The target was a bacterial YhgA-like domain-containing protein, a putative transposase.

Target sequence (residues cited without a prefix): MPIMFQFENKRLLLWLVEFQEDKGNFSIYKLMRYTTDLMELHPEAVVIPAVLFTDRKKWRTDVMKKLESKMADRTFVHFEYIFCKLFDFNAAYY

Starting antibody Fv (heavy chain H: and light chain L:, each numbered sequentially): VH: QVQLQQSGPGLVKPSQTLSLTCTVAGGSISNAFNGWSWIRQPAGKGLEWIGRIYANEIAFYNPSLKSRVTISVDTSKNQFSLRLSSVTAEDTAVYYCARIAFAEDLFGAYMDVWGKGTTVTVSS VL: AIRMTQSPSSLSASVGDRVTITCQASQDIRDYLNWYQQKPGKAPKLLIYVASTLHTGVPSRFSGSGFGTDFTFTISSLQPEDIATYYCQQYRRKSWTFGQGTKLEIK

All structures and binding outcomes here were predictions from modelled interfaces, not measurements.

The first mutant carried H:Leu106Ser in CDR-H3. The leucine had rested against target Pro2, Met4 and Leu14, with a backbone hydrogen bond to His42. The mutation was predicted to be harmful, and the parent sequence was kept. The mutant could not be placed reliably on the target, suggesting that the starting interface depended on nonpolar packing that a small, polar serine could not supply.

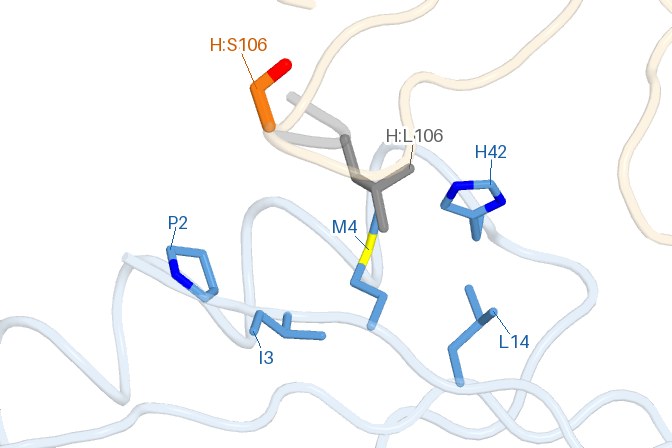
H:Leu106Ser is shown with the old side chain gray, the new one orange, and target Pro2, Ile3, Met4, Leu14 and His42 blue. Each close-up shows one of several predicted models, with close polar atoms joined by dashes; only those that persist from model to model count as bonds in the text.

In CDR-L3, L:Arg92Phe replaced an arginine that only grazed Asp37 and Glu40. It was predicted to be harmless but, bringing no gain, was not adopted. The ring lay against Glu40, while H:Phe107 lost contact with Tyr34, so the two effects may have cancelled.

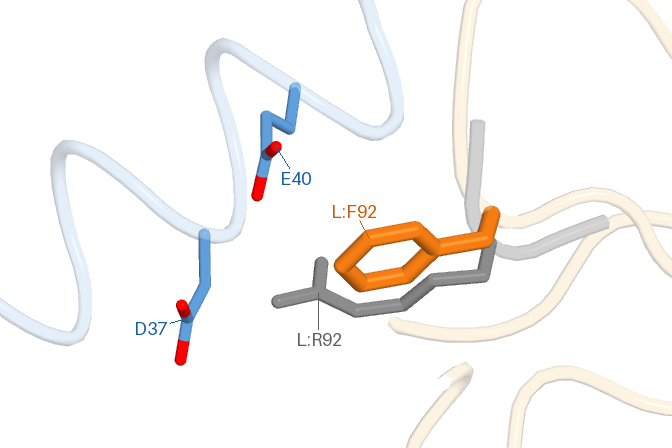
L:Arg92Phe is shown beside target Asp37 and Glu40.

H:Asp105Ser, H:Leu106Ala and H:Phe107Leu altered consecutive CDR-H3 residues. The aspartate had brushed Met1 and Pro2, the leucine had made the contacts described above, and the phenylalanine had covered Pro2 and the helical residues Tyr34, Asp37 and Leu38. Predicted to be harmful, the set was discarded. No dependable pose emerged, perhaps because shrinking adjacent hydrophobic side chains removed too much packing surface.

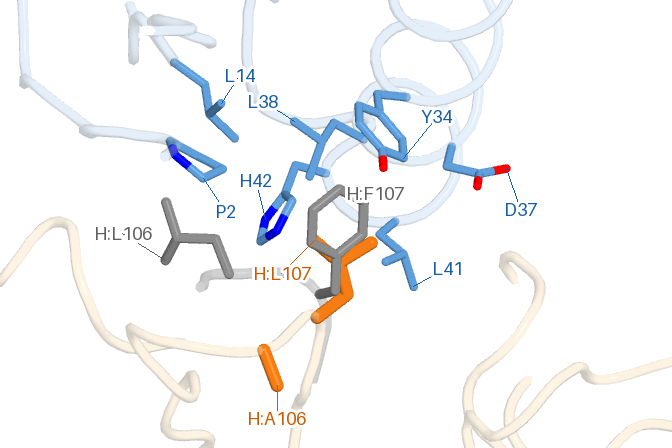
H:Leu106Ala and H:Phe107Leu are overlaid on the parent pose near target Pro2, Leu14, Tyr34, Asp37 and Leu38.

H:Tyr54Trp and H:Asn56Lys changed CDR-H2 residues that both leaned on Glu44, in a target loop. The pair was predicted to be harmless, and the parent sequence stood. Tryptophan met Pro43 and hydrogen-bonded to the Leu41 backbone, possibly compensating for the lysine, which found no lasting partner.

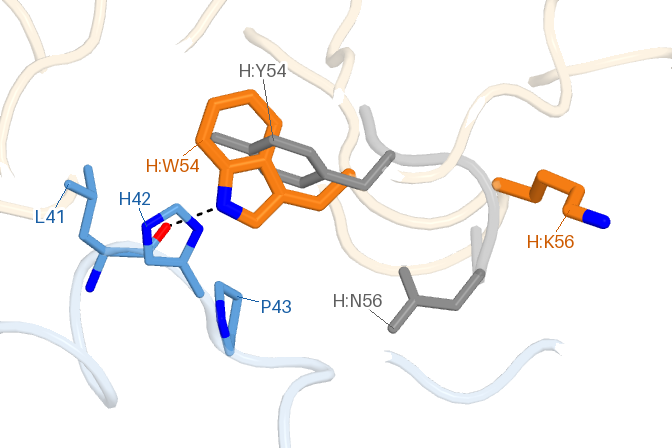
H:Tyr54Trp and H:Asn56Lys appear near target Leu41, His42 and Pro43, with the parent overlaid on the new pose.

The next mutant combined H:Phe102Asn, at a CDR-H3 contact with His42, and L:Arg30Phe, at a CDR-L1 position just within reach of Asp37. These were predicted to be harmless and were not retained. Asparagine only skimmed Phe5 and His42, and the new phenylalanine made no steady contact. The antibody shifted, giving up some packing on Pro2, Met4 and Tyr34 for packing on Ile3, Phe5 and Glu44, apparently an even trade.

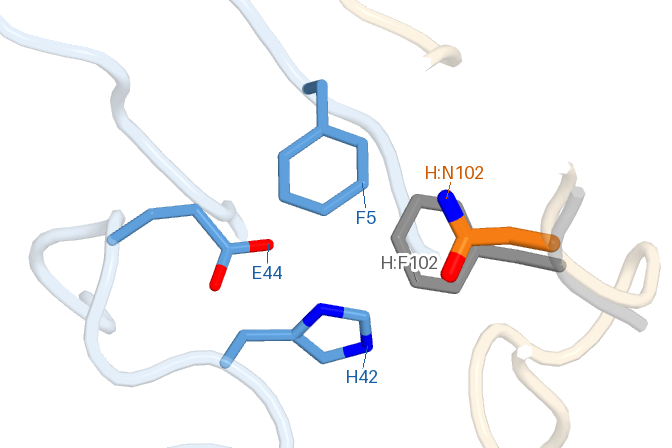
H:Phe102Asn is shown with target Phe5, His42 and Glu44.

H:Asn56Trp, H:Glu104Trp and L:Arg92Lys came together. The asparagine had lain against Glu44, while the glutamate had lightly touched Met1, and the arginine Asp37 and Glu40. This combination was predicted to be very harmful and was rejected. Without a reliable pose the cause stayed uncertain, although the bulky tryptophans may have been hard to accommodate.

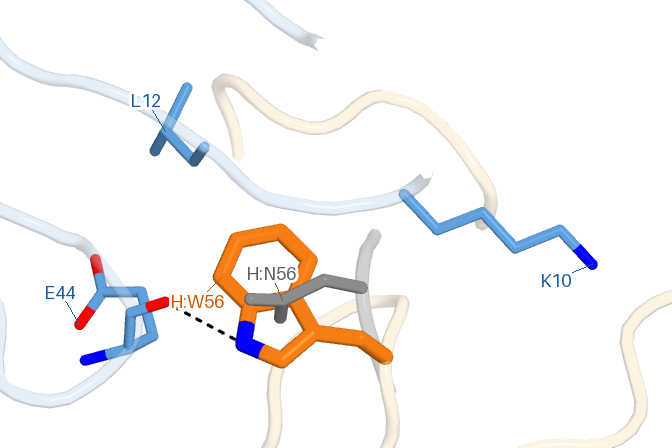
H:Asn56Trp is shown near target Lys10, Leu12 and Glu44.

On the light chain, L:Tyr32His replaced a CDR-L1 ring resting on Leu41, and L:Arg92Gln replaced the arginine near Asp37 and Glu40. The predicted effect was harmless, leaving the parent sequence in place. Histidine made no stable contact, glutamine scarcely reached Glu40, and L:Tyr91 also let go of Leu41. Light-chain packing on that leucine therefore seemed to contribute little.

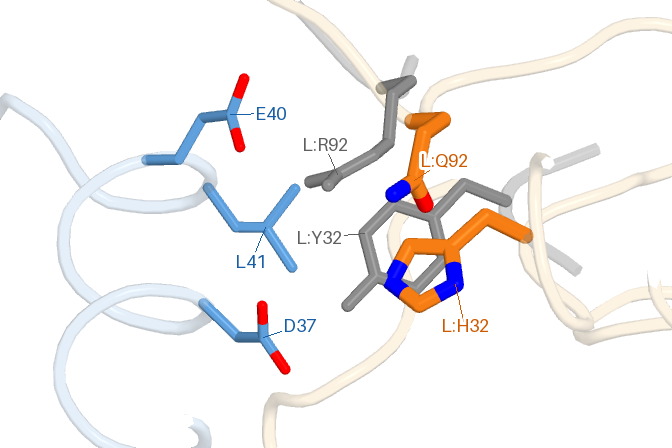
L:Arg92Gln and L:Tyr32His are shown with target Asp37, Glu40 and Leu41.

H:Asn56Glu and H:Glu104Ile revisited the residues that met Glu44 and grazed Met1, respectively. Together they were predicted to be harmful, and neither was kept. The mutant had no well-defined pose. Repulsion between the new glutamate and Glu44 was plausible, but so was a cost of losing H:Glu104, which the double-tryptophan mutant had also lacked.

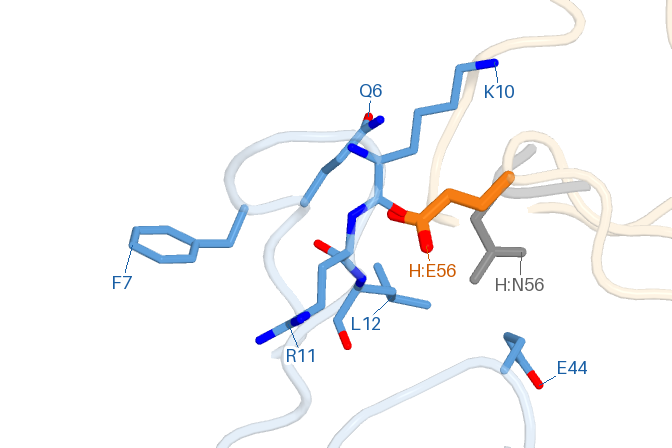
H:Asn56Glu is overlaid on the parent pose near target Phe7, Lys10, Leu12 and Glu44.

H:Tyr54Met and L:Tyr32Asp removed the rings lying on Glu44 and Leu41, respectively. The exchange was predicted to be harmless, and the parent sequence remained. Methionine preserved the Glu44 contact, suggesting that a ring was unnecessary there. Aspartate did not engage the target, and L:Tyr91 again lost Leu41.

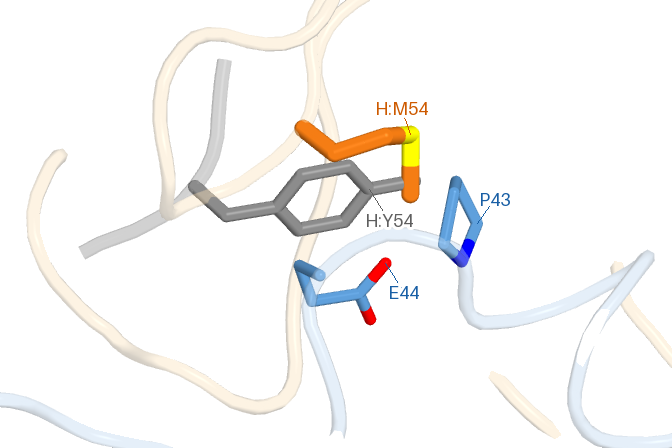
H:Tyr54Met is shown beside target Pro43 and Glu44.

L:Tyr91Asn shortened the CDR-L3 residue that bore on Leu41. Predicted to be harmless, it was not carried forward. Asparagine hardly reached the leucine, while H:Asn56 picked up Leu12. Either the tyrosine mattered little or the added contact offset its loss.

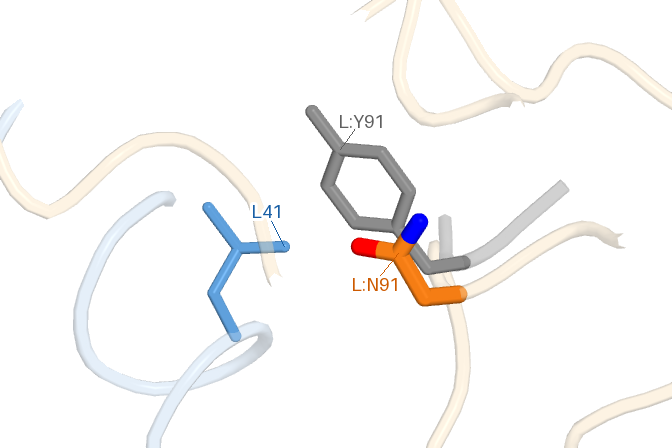
L:Tyr91Asn is shown next to target Leu41.

Another mutant joined H:Phe60Arg, H:Phe107His and L:Arg92Lys. H:Phe60 in CDR-H2 had sat on Pro43, H:Phe107 on Pro2, Tyr34, Asp37 and Leu38, and L:Arg92 loosely by Asp37 and Glu40. The set was predicted to be harmless and did not displace the parent sequence. Arginine still met Pro43, histidine retained only Leu38, and lysine formed a salt bridge with Asp37. Charge pairing may have made up for the reduced packing.

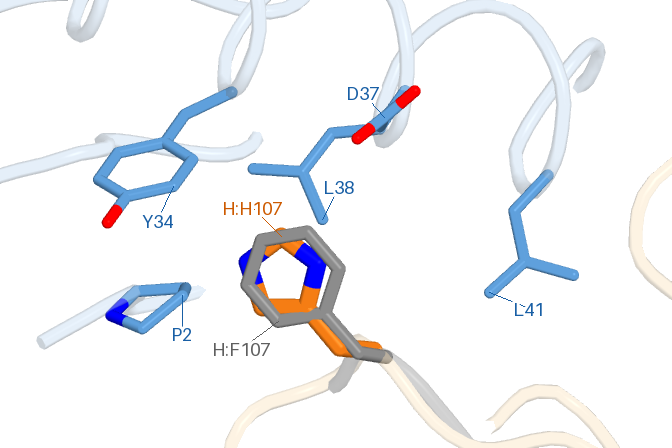
H:Phe107His is shown among target Pro2, Tyr34, Asp37, Leu38 and Leu41.

H:Phe33Tyr, H:Phe107Thr and H:Ala109Arg followed. H:Phe33 in CDR-H1 had touched Met4, H:Phe107 had spanned Pro2 and the helix, and H:Ala109 in CDR-H3 had lacked a steady partner. The combination was predicted to be helpful and became the parent sequence.

In a shifted pose, tyrosine lay against Met4 and Phe5 and hydrogen-bonded to the backbone of Phe5, in a target strand. Threonine met Leu41. Arginine packed against Leu41 and His42, hydrogen-bonded to the Leu41 backbone and formed a salt bridge with Glu44. Elsewhere, H:Ala32 gained Phe5 and Phe7 and H:Ala55 gained Phe7, while H:Leu106 left Pro2, Met4 and Leu14. New anchoring on both strand and helix probably outweighed the losses, though no single mutation could be credited.

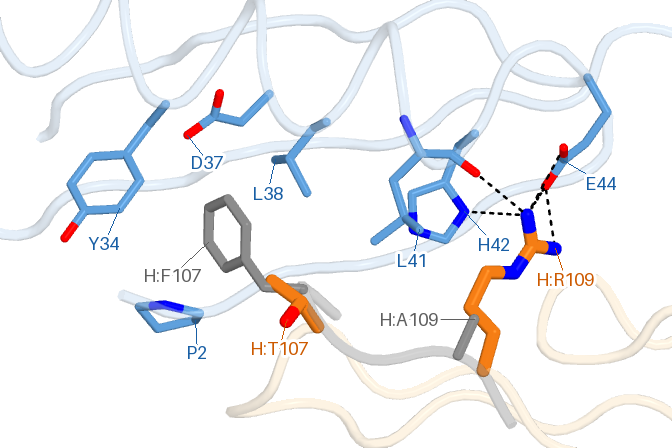
H:Phe107Thr and H:Ala109Arg are shown with target Pro2, Tyr34, Asp37, Leu38, Leu41, His42 and Glu44.

H:Phe102Tyr added a hydroxyl to a ring that now contacted Ile3, Phe5 and His42. The addition was predicted to be harmless and was not taken up. Tyrosine kept only Phe5, and H:Ala32 lost Gln6. The contacts did not explain why these losses cost so little.

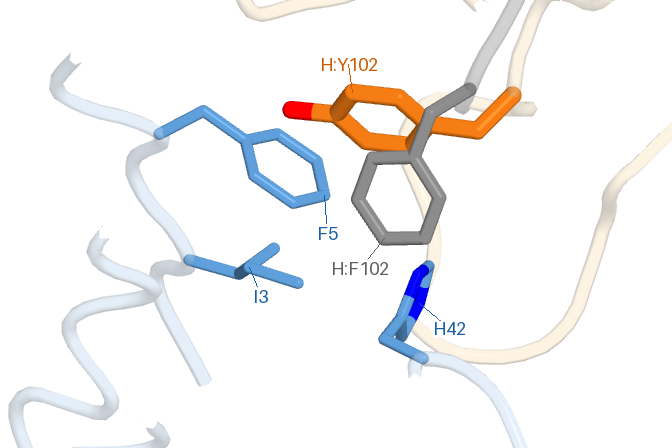
H:Phe102Tyr is shown beside target Ile3, Phe5 and His42.

H:Phe60Leu replaced a ring that lay across Pro43 and Glu44. Because it was predicted to be harmful, phenylalanine stayed. Leucine reached only Pro43, and although H:Leu106 gained Phe5 and Leu14, H:Ala32 lost Gln6 and Phe7, and H:Ala55 lost Phe7. A longer side chain on this target loop may have steadied the wider interface.

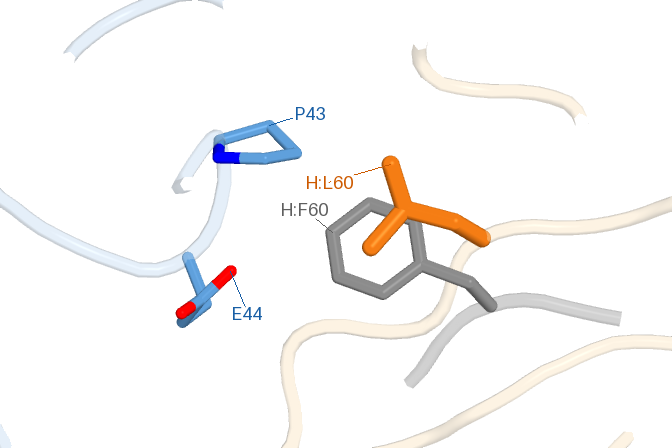
H:Phe60Leu is shown against target Pro43 and Glu44.

H:Arg109Ile exchanged the arginine that touched Leu41 and His42, bonded to the Leu41 backbone and paired with Glu44. This mutation was predicted to be helpful and entered the parent sequence. Isoleucine kept the packing without the polar bonds. H:Leu106 gained Phe5, Leu14 and a backbone hydrogen bond to His42, while H:Ala32 lost Gln6 and Phe7. A compact hydrophobic residue probably seated CDR-H3 better and avoided the cost of stripping water from a charge.

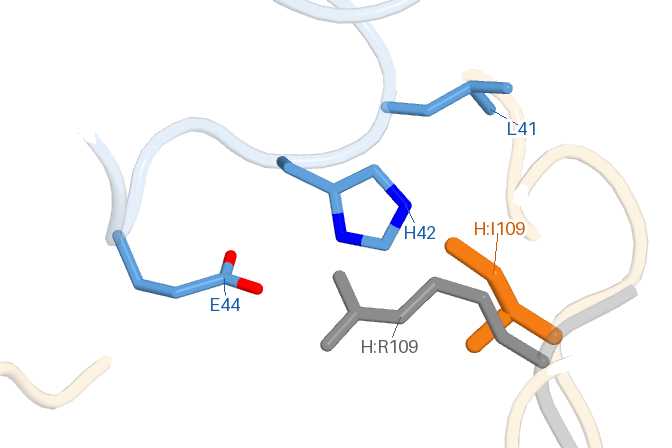
H:Arg109Ile is shown with target Leu41, His42 and Glu44.

H:Ala32Pro, H:Leu106Gly and L:Arg93Ser were then combined. Alanine had touched Phe5, leucine had nestled among Ile3, Phe5, Leu14 and His42, and arginine had formed a salt bridge with Glu40. The changes were predicted to be harmless, and the parent sequence was retained. Proline kept Phe5, glycine kept only the backbone hydrogen bond to His42, and serine had no steady partner. The remodelled interface apparently relied less on the leucine side chain than the starting one had, unless the accompanying mutations compensated.

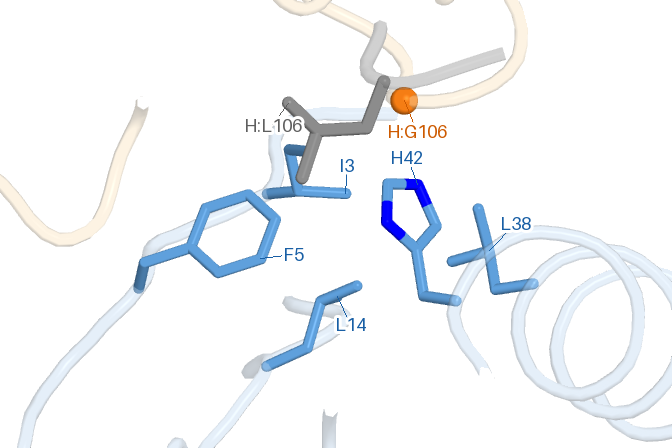
H:Leu106Gly is shown among target Ile3, Phe5, Leu14, Leu38 and His42.

H:Tyr33Ala was made with L:Arg92Tyr and L:Lys94Arg. H:Tyr33 had covered Met4 and Phe5 and bonded to the Phe5 backbone, L:Arg92 had by now formed a salt bridge with Glu40, and L:Lys94 had rested on Pro43. The mutant was dropped, its changes predicted to be harmful. Alanine lost the strand contacts, the new tyrosine packed against and hydrogen-bonded to Glu40, and arginine kept Pro43. Losing the strand anchor was a likely cause, though the missing salt bridge could have contributed.

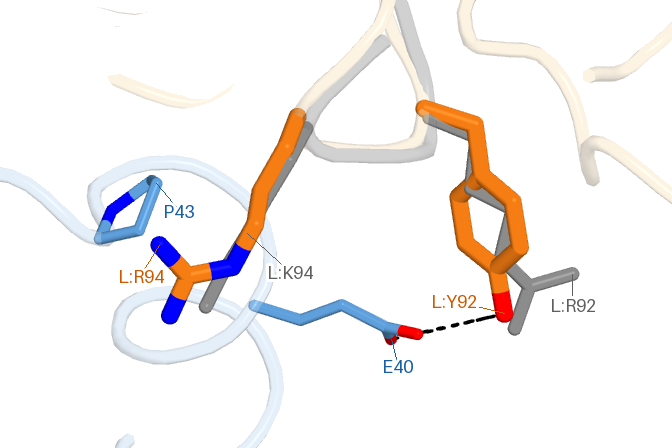
L:Arg92Tyr and L:Lys94Arg are shown beside target Glu40 and Pro43.

H:Ala32Val and H:Thr107Arg enlarged residues touching Phe5 and Leu41, respectively. Predicted to be helpful, both passed into the parent sequence. Valine reached the hydrophobic strand residues Phe5, Phe7 and Leu12. Arginine lay along Leu38 and Leu41 and formed a salt bridge with Asp37, its aliphatic stem and charged tip seemingly suited to this partly nonpolar, partly acidic helix. Either mutation or both could have produced the gain.

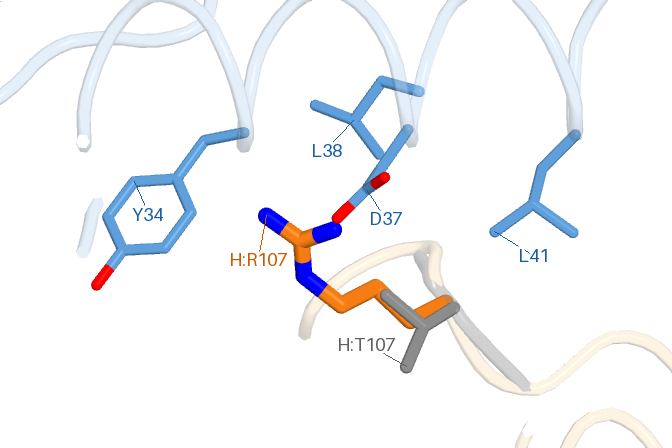
H:Thr107Arg is shown with target Tyr34, Asp37, Leu38 and Leu41.

This mutant was the best design overall, differing from the start by H:Ala32Val, H:Phe33Tyr, H:Phe107Arg and H:Ala109Ile. It was predicted to bind far better than the starting antibody, with moderate confidence in the modelled interface.

Final sequence: VH: QVQLQQSGPGLVKPSQTLSLTCTVAGGSISNVYNGWSWIRQPAGKGLEWIGRIYANEIAFYNPSLKSRVTISVDTSKNQFSLRLSSVTAEDTAVYYCARIAFAEDLRGIYMDVWGKGTTVTVSS VL: AIRMTQSPSSLSASVGDRVTITCQASQDIRDYLNWYQQKPGKAPKLLIYVASTLHTGVPSRFSGSGFGTDFTFTISSLQPEDIATYYCQQYRRKSWTFGQGTKLEIK

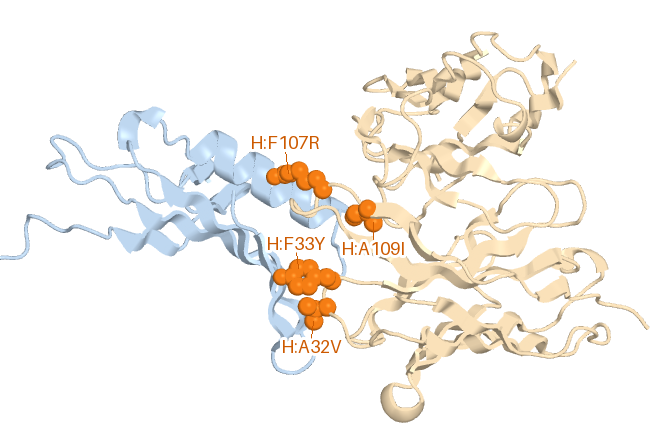
The final complex is shown with the target pale blue, the antibody pale orange and the side chains that differ from the start as orange spheres.

Overall, the predictions favored a binder that held the target's hydrophobic strands together with its helix and adjoining loop. On the strands, they favored a small branched residue at H:32 against Phe5, Phe7 and Leu12, and a hydrogen-bonding aromatic at H:33. On the helix, they favored a long, positive side chain at H:107 reaching Asp37. These preferences came from combined mutations, whereas single mutations supported isoleucine over arginine at H:109, against Leu41 and His42, and phenylalanine over leucine at H:60, across Pro43 and Glu44.

Basic light-chain residues complemented Asp37 and Glu40, although they, like the tyrosines on Leu41, were often replaceable. The predictions argued against shrinking H:Leu106 before other anchors were present. Less certainly, they disfavored removing H:Tyr33 along with the L:Arg92 salt bridge, or placing a bulky or acidic residue at H:56 together with a hydrophobic one at H:104.